# Fitting a nanobody to the helical face of HPr

A methionine sits on a helix among the isoleucines, leucines and valines of this site, with an aspartate and a lysine on a neighbouring helix. The target is an HPr family phosphocarrier protein from Lachnospiraceae. Every structure and binding outcome described here is computed, with no measurement behind it.

Target sequence: MSEIKIRLDADGIVDFVKAATECDFDIDVHCERIHVDGKSILGMMNMDLNHVLTVQYYGYSVRFEEMLARYAVA

Starting nanobody: QVQLQESGGGLVQAGGSLRLSCAASGTSSSILIAGWYRQAPGKERELVAGILNDGSADYADSVKSRFTISRDNAKNTVYLQMNSLKPEDTAVYYCAAFFRGIPPTRYWGQGTQVTVSS

This is the structural model for those sequences.
């Protein structure tokens, strides 16, 4: 399982969903106890962008990894 | 400063149609992400449709195939075409949006009432 913490702005939501929908594996995004499908426009729109988000997945995609790196929190 | 104004709500018979509009003003920034929420009396506000700047759209299961979200980027306006309306669609409908180059805050409209009579 891969896990990374990110912070998204509005452009980041667009980038995230586009990259996530190209993946052939499931992507979970959560803040505290609220979990959404990372491929879901509706789910991602509902996330609080003022919070750090946790992304969890089993799989690998170069494009998804490159997108995540742009929004990663140290 | 930034304002979202909904219009197009009203009273309609079951099986009827309405088209909601949400016009953005007070900014030169484009809408990046927009959606329509609704809130019926005694219920929590729910997101029923969303659209990205490239036109990609998604819908809640409860409205899928009956509602269509669209956008006119030249007018900075988002629409919700609601067909085959049911009494359970009765709610206040709110437009929400995120803009490029503005702090990543969801902006809300004032809401427009949709009432579907049986």
């Amino acid at each position: 399982m891969s896990e990374i913490k990110i912070r998204l702005d509005a452009d980041g939501i667009v980038d995230f969903v586009k990259a996530a929908t190209e993946c052939d594996f499931d992507i979970d995004v959560h803040c505290e106890r609220i979990h959404v499908d990372g491929k879901s426009i509706l789910g991602m729109m509902n996330m609080d962008l003022n919070h750090v988000l946790t992304v969890q997945y089993y799989g690998y995609s170069v494009r998804f990894e490159e997108m995540l790196a742009r929004y990663a929190v140290a | 400063q930034v304002q979202l104004q909904e219009s197009g709500g009203g009273l309609v018979q079951a099986g009827g149609s309405l088209r909601l509009s949400c016009a953005a003003s007070g900014t030169s920034s484009s809408i990046l992400i927009a959606g329509w929420y609704r809130q019926a009396p005694g219920k929590e506000r729910e997101l029923v449709a969303g659209i990205l700047n490239d036109g990609s759209a998604d819908y809640a299961d409860s409205v899928k195939s009956r509602f269509t979200i669209s956008r006119d980027n030249a007018k900075n306006t988002v629409y919700l075409q609601m067909n085959s309306l049911k009494p359970e669609d009765t709610a206040v409908y709110y437009c929400a949006a995120f803009f490029r180059g503005i702090p990543p805050t969801r902006y809300w409209g004032q809401g427009t009432q949709v009432t579907v009579s049986s």

Numbering is sequential along each chain. Mutations are always in the nanobody, and each mutant is compared with the parent sequence, the best design up to that point.

## Mutant 1: L32I, G35N, R106S

Leu32 in CDR1 rests on target Ala10 and Asp11. Gly35 grazes target Met45, whose backbone accepts a hydrogen bond from Arg106 in CDR3. Predicted affinity falls sharply. Ile32 and Asn35 keep similar contacts, but Ser106 has no steady partner, so the lost hydrogen bond is a plausible cause.

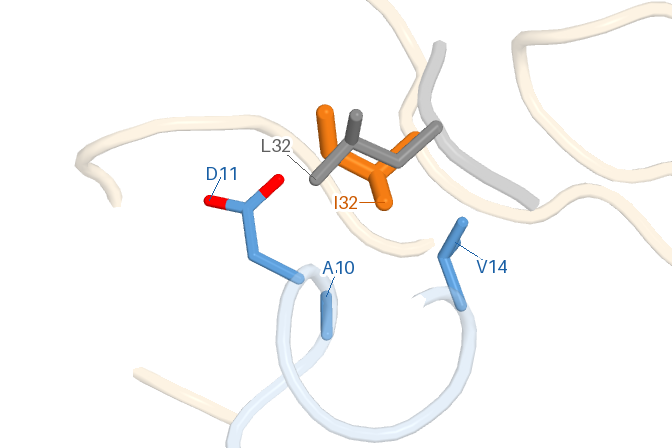
L32I beside target Ala10, Asp11 and Val14, with the old side chain gray, the new one orange and target residues blue. Dashes in these pictures mark polar contacts in a single prediction; some don't hold up in repeat predictions, and the text doesn't count them.

## Mutant 2: L32R, A57V, F98D

Alongside Leu32, this changes Ala57, which brushes target Ile41, and Phe98, which covers target Ala10 and Leu49. The combination is predicted to be neutral. Arg32 forms a salt bridge with target Asp11, perhaps offsetting the packing that Asp98 gives up.

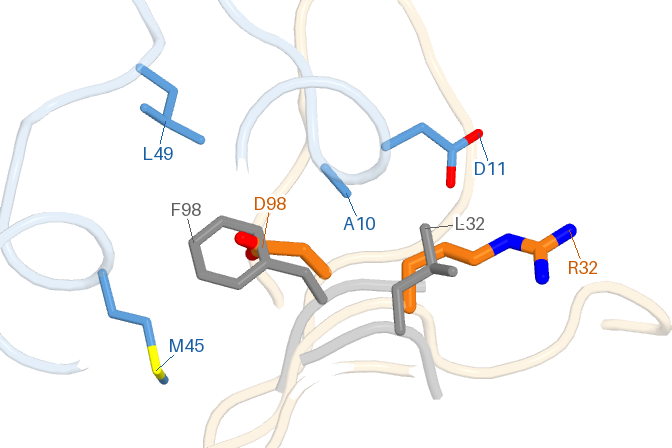
L32R and F98D with target Ala10, Asp11, Met45 and Leu49.

## Mutant 3: F98L

Here the Phe98 ring over target Ala10 and Leu49 is replaced on its own. Predicted affinity holds steady. Leu98 reaches only target Leu49, suggesting that the ring is dispensable in this background.

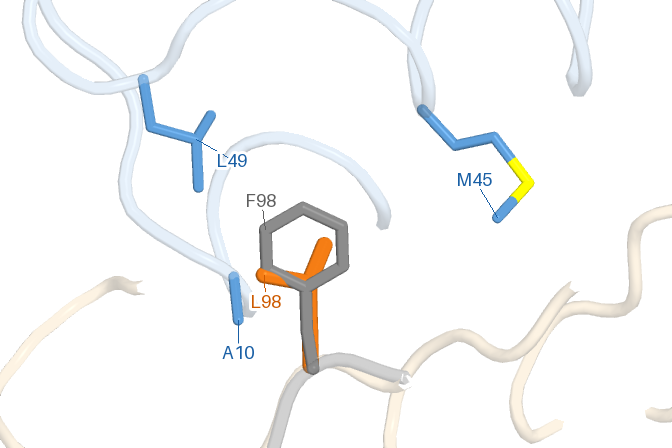
F98L with target Ala10, Met45 and Leu49.

## Mutant 4: L32N, Y59S, P104I

Leu32 changes together with Tyr59, at the fringe of target Leu42, and Pro104, which lies against target Asp9. Predicted affinity is essentially unchanged. Asn32 hydrogen-bonds to target Asp11 and Ile104 finds target Leu49, possibly balancing the packing lost at nanobody Ile33.

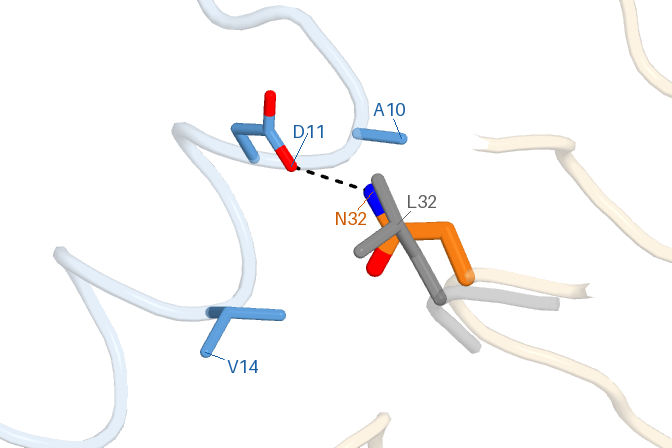
L32N with target Ala10, Asp11 and Val14.

## Mutant 5: L32F, I33M, D58N

Ile33, next to Leu32, nestles among target Ile13, Val14 and Met45, while Asp58 in CDR2 leans on target Ile41 and Leu42. The set is predicted to be strongly deleterious. Phe32 trades target Asp11 for Ile13, Met33 retains only Met45, and Asn58 packs as before. The larger CDR1 pair may fit poorly between the helices.

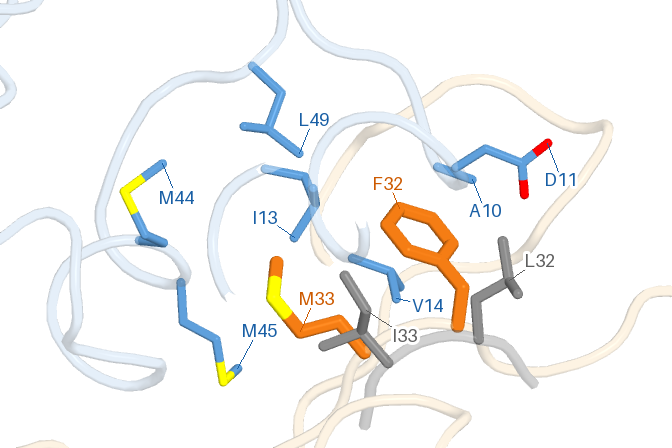
L32F and I33M with target Ala10, Asp11, Ile13, Val14 and Met45.

## Mutant 6: S56V

Ser56 makes only glancing contact with target Ile41. The mutation is predicted to be neutral. Val56 does pack against that isoleucine, but the extra hydrophobic contact apparently adds little.

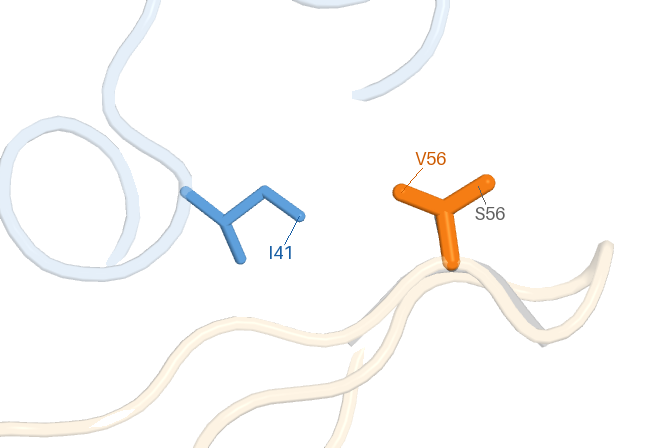
S56V next to target Ile41.

## Mutant 7: G50V, R100L, R106Y

Gly50 lies close to target Ile41, Leu42 and Met45. Arg100 forms a salt bridge with target Asp11, and Arg106 bonds to the target backbone. Predicted affinity falls a long way. Val50 and Tyr106 gain packing, but both arginine interactions disappear, as does the hydrogen bond from framework Tyr37 to target Asn46. The new packing seems a poor exchange for these polar links.

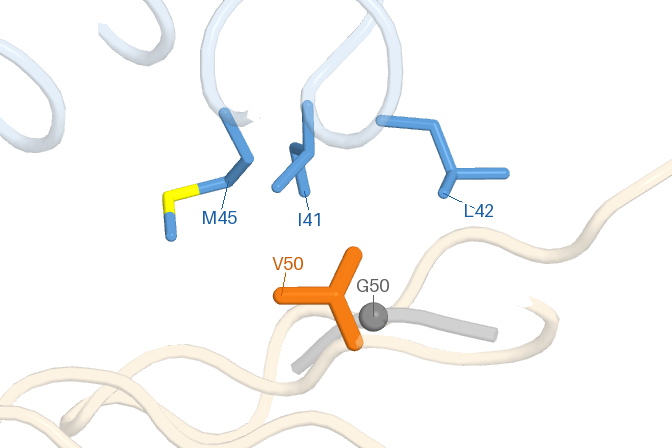
G50V with target Ile41, Leu42 and Met45.

## Mutant 8: I33V

This trims one carbon from Ile33, which touches target Ile13, Val14 and Met45. Predicted affinity rises, and the mutant becomes the parent sequence. Val33 keeps target Ile13 and Met45, while nanobody Leu52 gains target Val17 and nanobody Phe98 gains target Ile13. The smaller side chain probably lets its neighbours settle closer.

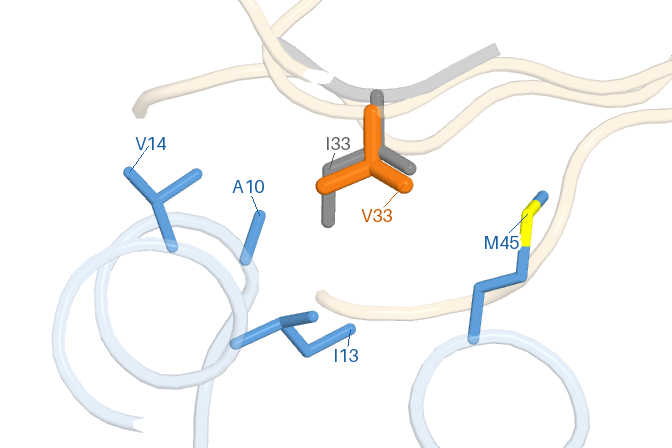
I33V with target Ala10, Ile13, Val14 and Met45.

## Mutant 9: L32M, F99I, T105L

Leu32 still sits on target Ala10 and Asp11, Phe99 skims Ala10, and Thr105 has no regular partner. Together the mutations are predicted to be beneficial, and all are carried forward. Met32 extends to target Val14, whereas Ile99 and Leu105 stay peripheral. Methionine's flexible reach is an attractive explanation, though it is not tested alone.

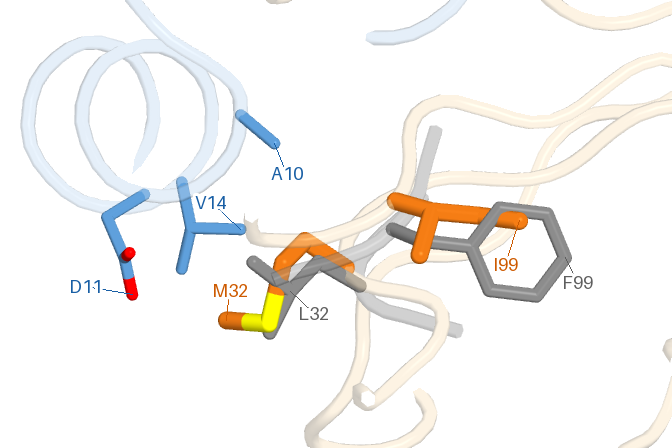
L32M and F99I with target Ala10, Asp11 and Val14.

## Mutant 10: V33M, G50F, S56H

Val33 contacts target Ile13 and Met45, while Gly50 and Ser56 both skirt target Ile41. Predicted affinity falls steeply. No reliable binding mode emerges, so crowding by three larger side chains is only a guess.

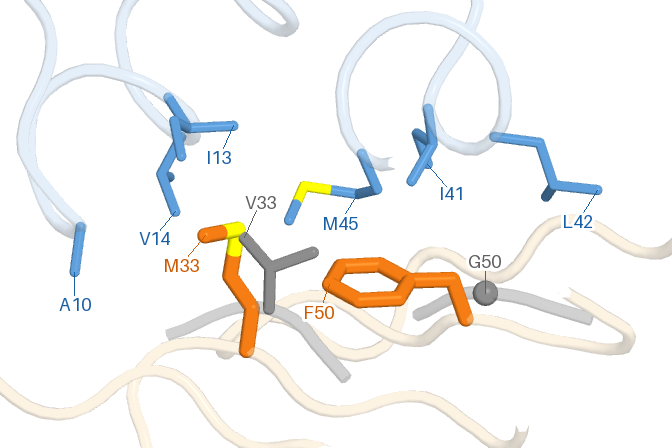
V33M and G50F with target Ile13, Val14, Ile41, Leu42 and Met45.

## Mutant 11: M32V, F98W, R106Y

Met32 spans target Ala10, Asp11 and Val14, and Phe98 now meets target Ala10, Ile13, Met45 and Leu49. Arg106 bonds to the backbone of target Met45 and Met47. The mutant is predicted to be highly deleterious. Val32 loses target Val14, Trp98 loses target Ile13 and Met45, and Tyr106 disengages. Any of these losses could contribute.

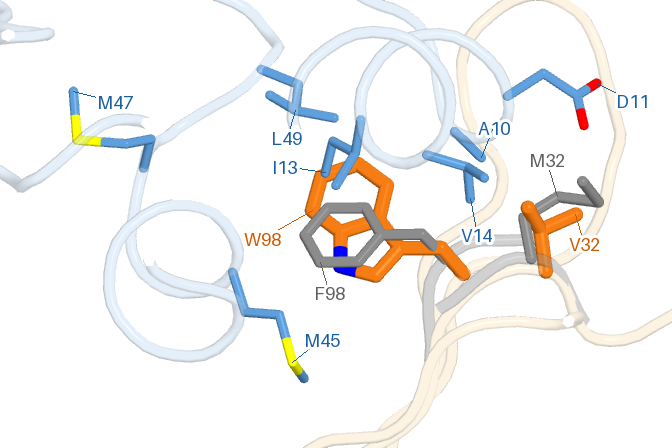
M32V and F98W with target Ala10, Ile13, Val14, Met45 and Leu49.

## Mutant 12: L52Y, D58V, R100N

Leu52 bridges target Val17 and Ile41, Asp58 adjoins target Ile41 and Leu42, and Arg100 pairs with target Asp11. There is a large fall in predicted affinity. The modelled complex is too uncertain to interpret, although asparagine cannot supply the salt bridge.

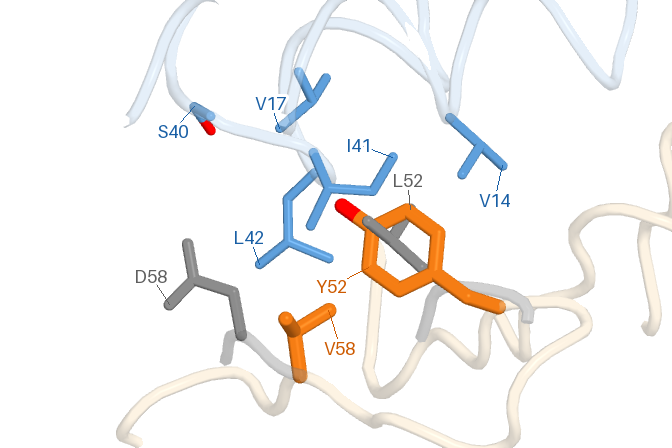
L52Y and D58V with target Val17, Ser40, Ile41 and Leu42.

## Mutant 13: G35R, R100L, L105Q

Gly35 lies just off target Met45, Arg100 holds target Asp11, and Leu105 brushes target Asn50. Predicted affinity falls markedly. The nanobody cannot be placed with confidence. Arginine may lack room at position 35, and the charge at position 100 is gone as well.

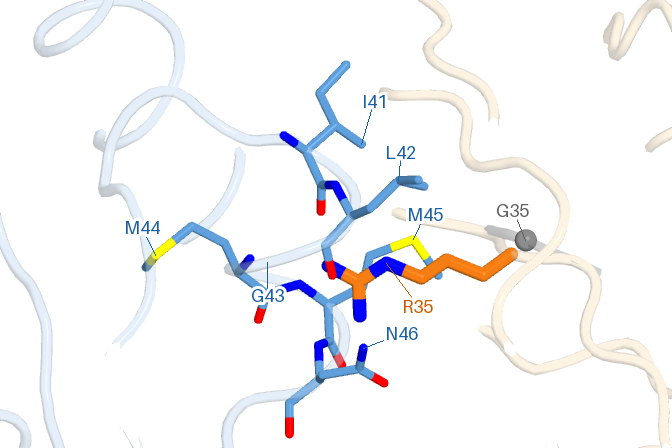
G35R, laid onto the parent's pose, with target Leu42, Met45 and Asn46.

## Mutant 14: L105E

Leu105, with its light touch on target Asn50, is changed alone. The effect is predicted to be neutral. Glu105 makes no lasting contact, consistent with a position outside the working interface.

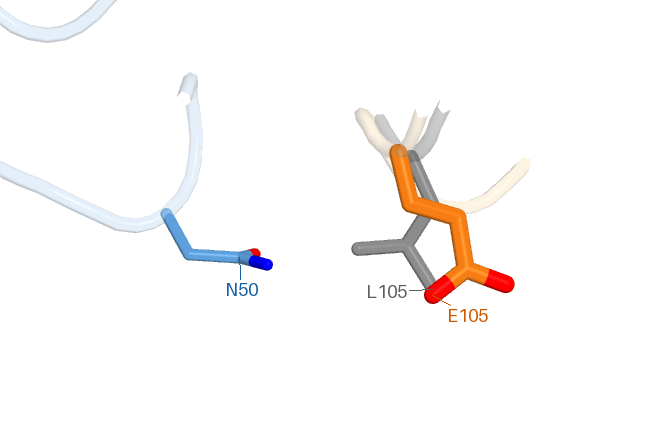
L105E near target Asn50.

## Mutant 15: D54N, S56Y, D58Y

Asp54 forms a salt bridge with target Lys18, while Ser56 and Asp58 flank target Ile41. These mutations are predicted to be severely deleterious. With no dependable model of the complex, the lost charges and the two bulky rings remain equally plausible causes.

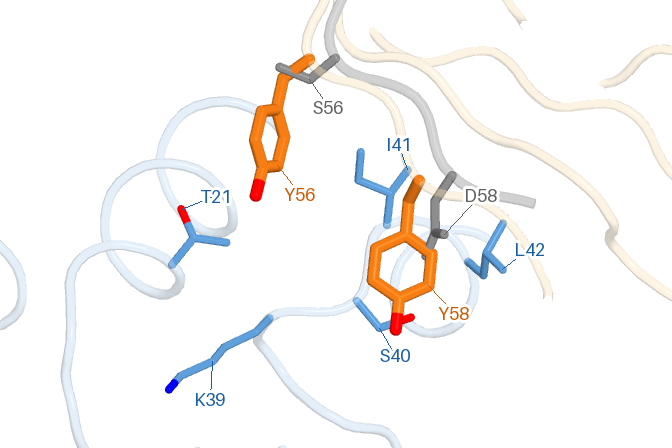
S56Y and D58Y with target Lys39, Ser40, Ile41 and Leu42.

## Mutant 16: M32V, R100Y, L105S

Met32 and Arg100 both engage target Asp11, and Leu105 lies near target Asn50. Predicted affinity falls far below the parent's. Val32 touches only target Ala10, and Tyr100 packs on Asp11 without pairing with its charge. Since position 105 tolerates glutamate, the other two mutations are likelier causes.

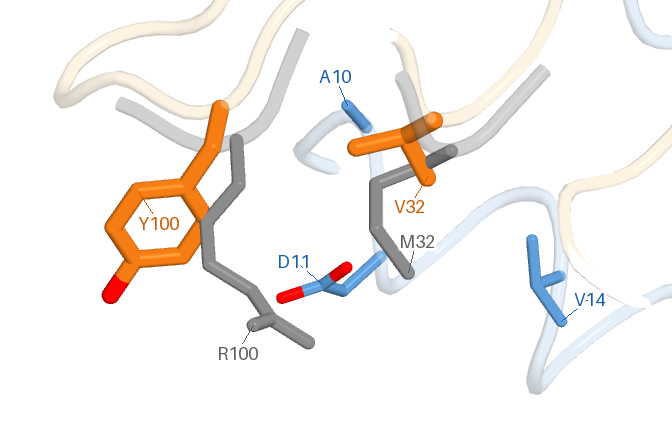
M32V and R100Y with target Ala10, Asp11 and Val14.

## Mutant 17: L52N, D54S, Y59T

Leu52 rests on target Val17 and Ile41, Asp54 pairs with target Lys18, and Tyr59 grazes target Leu42. The predicted effect is strongly deleterious. Asn52 scarcely meets the target, Ser54 lets go, and Thr59 remains marginal. CDR2 probably suffers from losing hydrophobic packing and a salt bridge together.

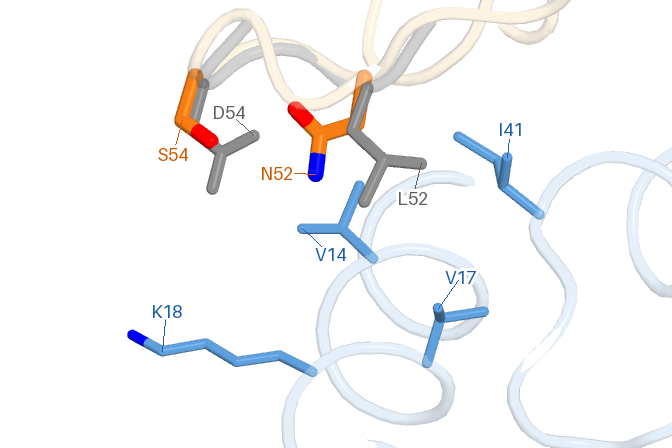
L52N and D54S with target Val14, Val17, Lys18 and Ile41.

## Mutant 18: S30P, S56T, D58E

Ser30 has no stable target contact, Ser56 skims target Ile41, and Asp58 packs on target Ile41 and Leu42. Predicted affinity rises, and all three mutations are kept. Pro30 stays clear of the target, and Thr56 packs on Ile41. Glu58 adds hydrogen bonds to target Ser40 and the Ile41 backbone. Its longer arm may bring the carboxylate to the start of the helix, where backbone NH groups welcome negative charge, though its contribution is not isolated.

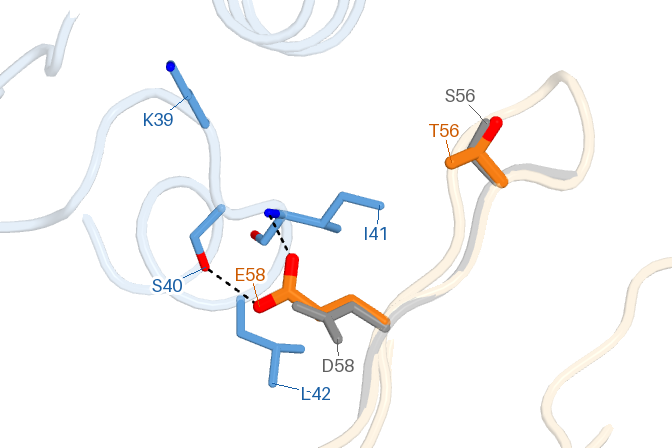
S56T and D58E with target Lys39, Ser40, Ile41 and Leu42.

## What this target wants

Mutant 18 is the best design overall, with a confidently modelled interface and predicted affinity far above the start. It carries S30P, L32M, I33V, S56T, D58E, F99I and T105L.

Final nanobody: QVQLQESGGGLVQAGGSLRLSCAASGTSSPIMVAGWYRQAPGKERELVAGILNDGTAEYADSVKSRFTISRDNAKNTVYLQMNSLKPEDTAVYYCAAFIRGIPPLRYWGQGTQVTVSS

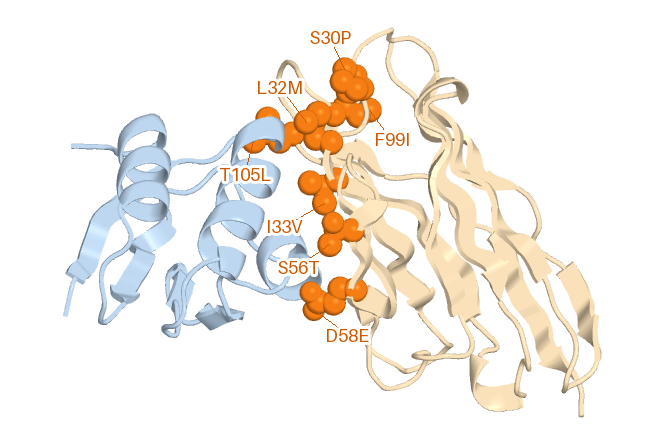
The final complex, target in pale blue and nanobody in pale orange, with side chains that differ from the start as orange spheres.

The predictions favor a closely fitted hydrophobic centre. Nanobody Val33 suits target Ile13 and Met45, and I33V is the only gain traced to a single mutation. Flexible Met32 reaches from target Ala10 to Val14, while nanobody Leu47, Leu52 and Phe98 cover target Leu42, Ile41 and Leu49, respectively. Position 98 also accepts leucine in the starting background.

Around that centre, they favor polar partners: nanobody Arg100 for target Asp11, Asp54 for Lys18, Tyr37 for Asn46, Arg106 for the Met45 and Met47 backbone, and Glu58 for Ser40 and the Ile41 backbone. A small side chain such as threonine suits nanobody position 56, and position 105 is permissive.

The changes to avoid are removing either arginine or the Asp54 charge, replacing glycine at 35 or 50, and putting methionine at 33 or rings at 56. Each accompanies a large fall in predicted affinity, though always alongside other mutations, so the individual costs remain uncertain.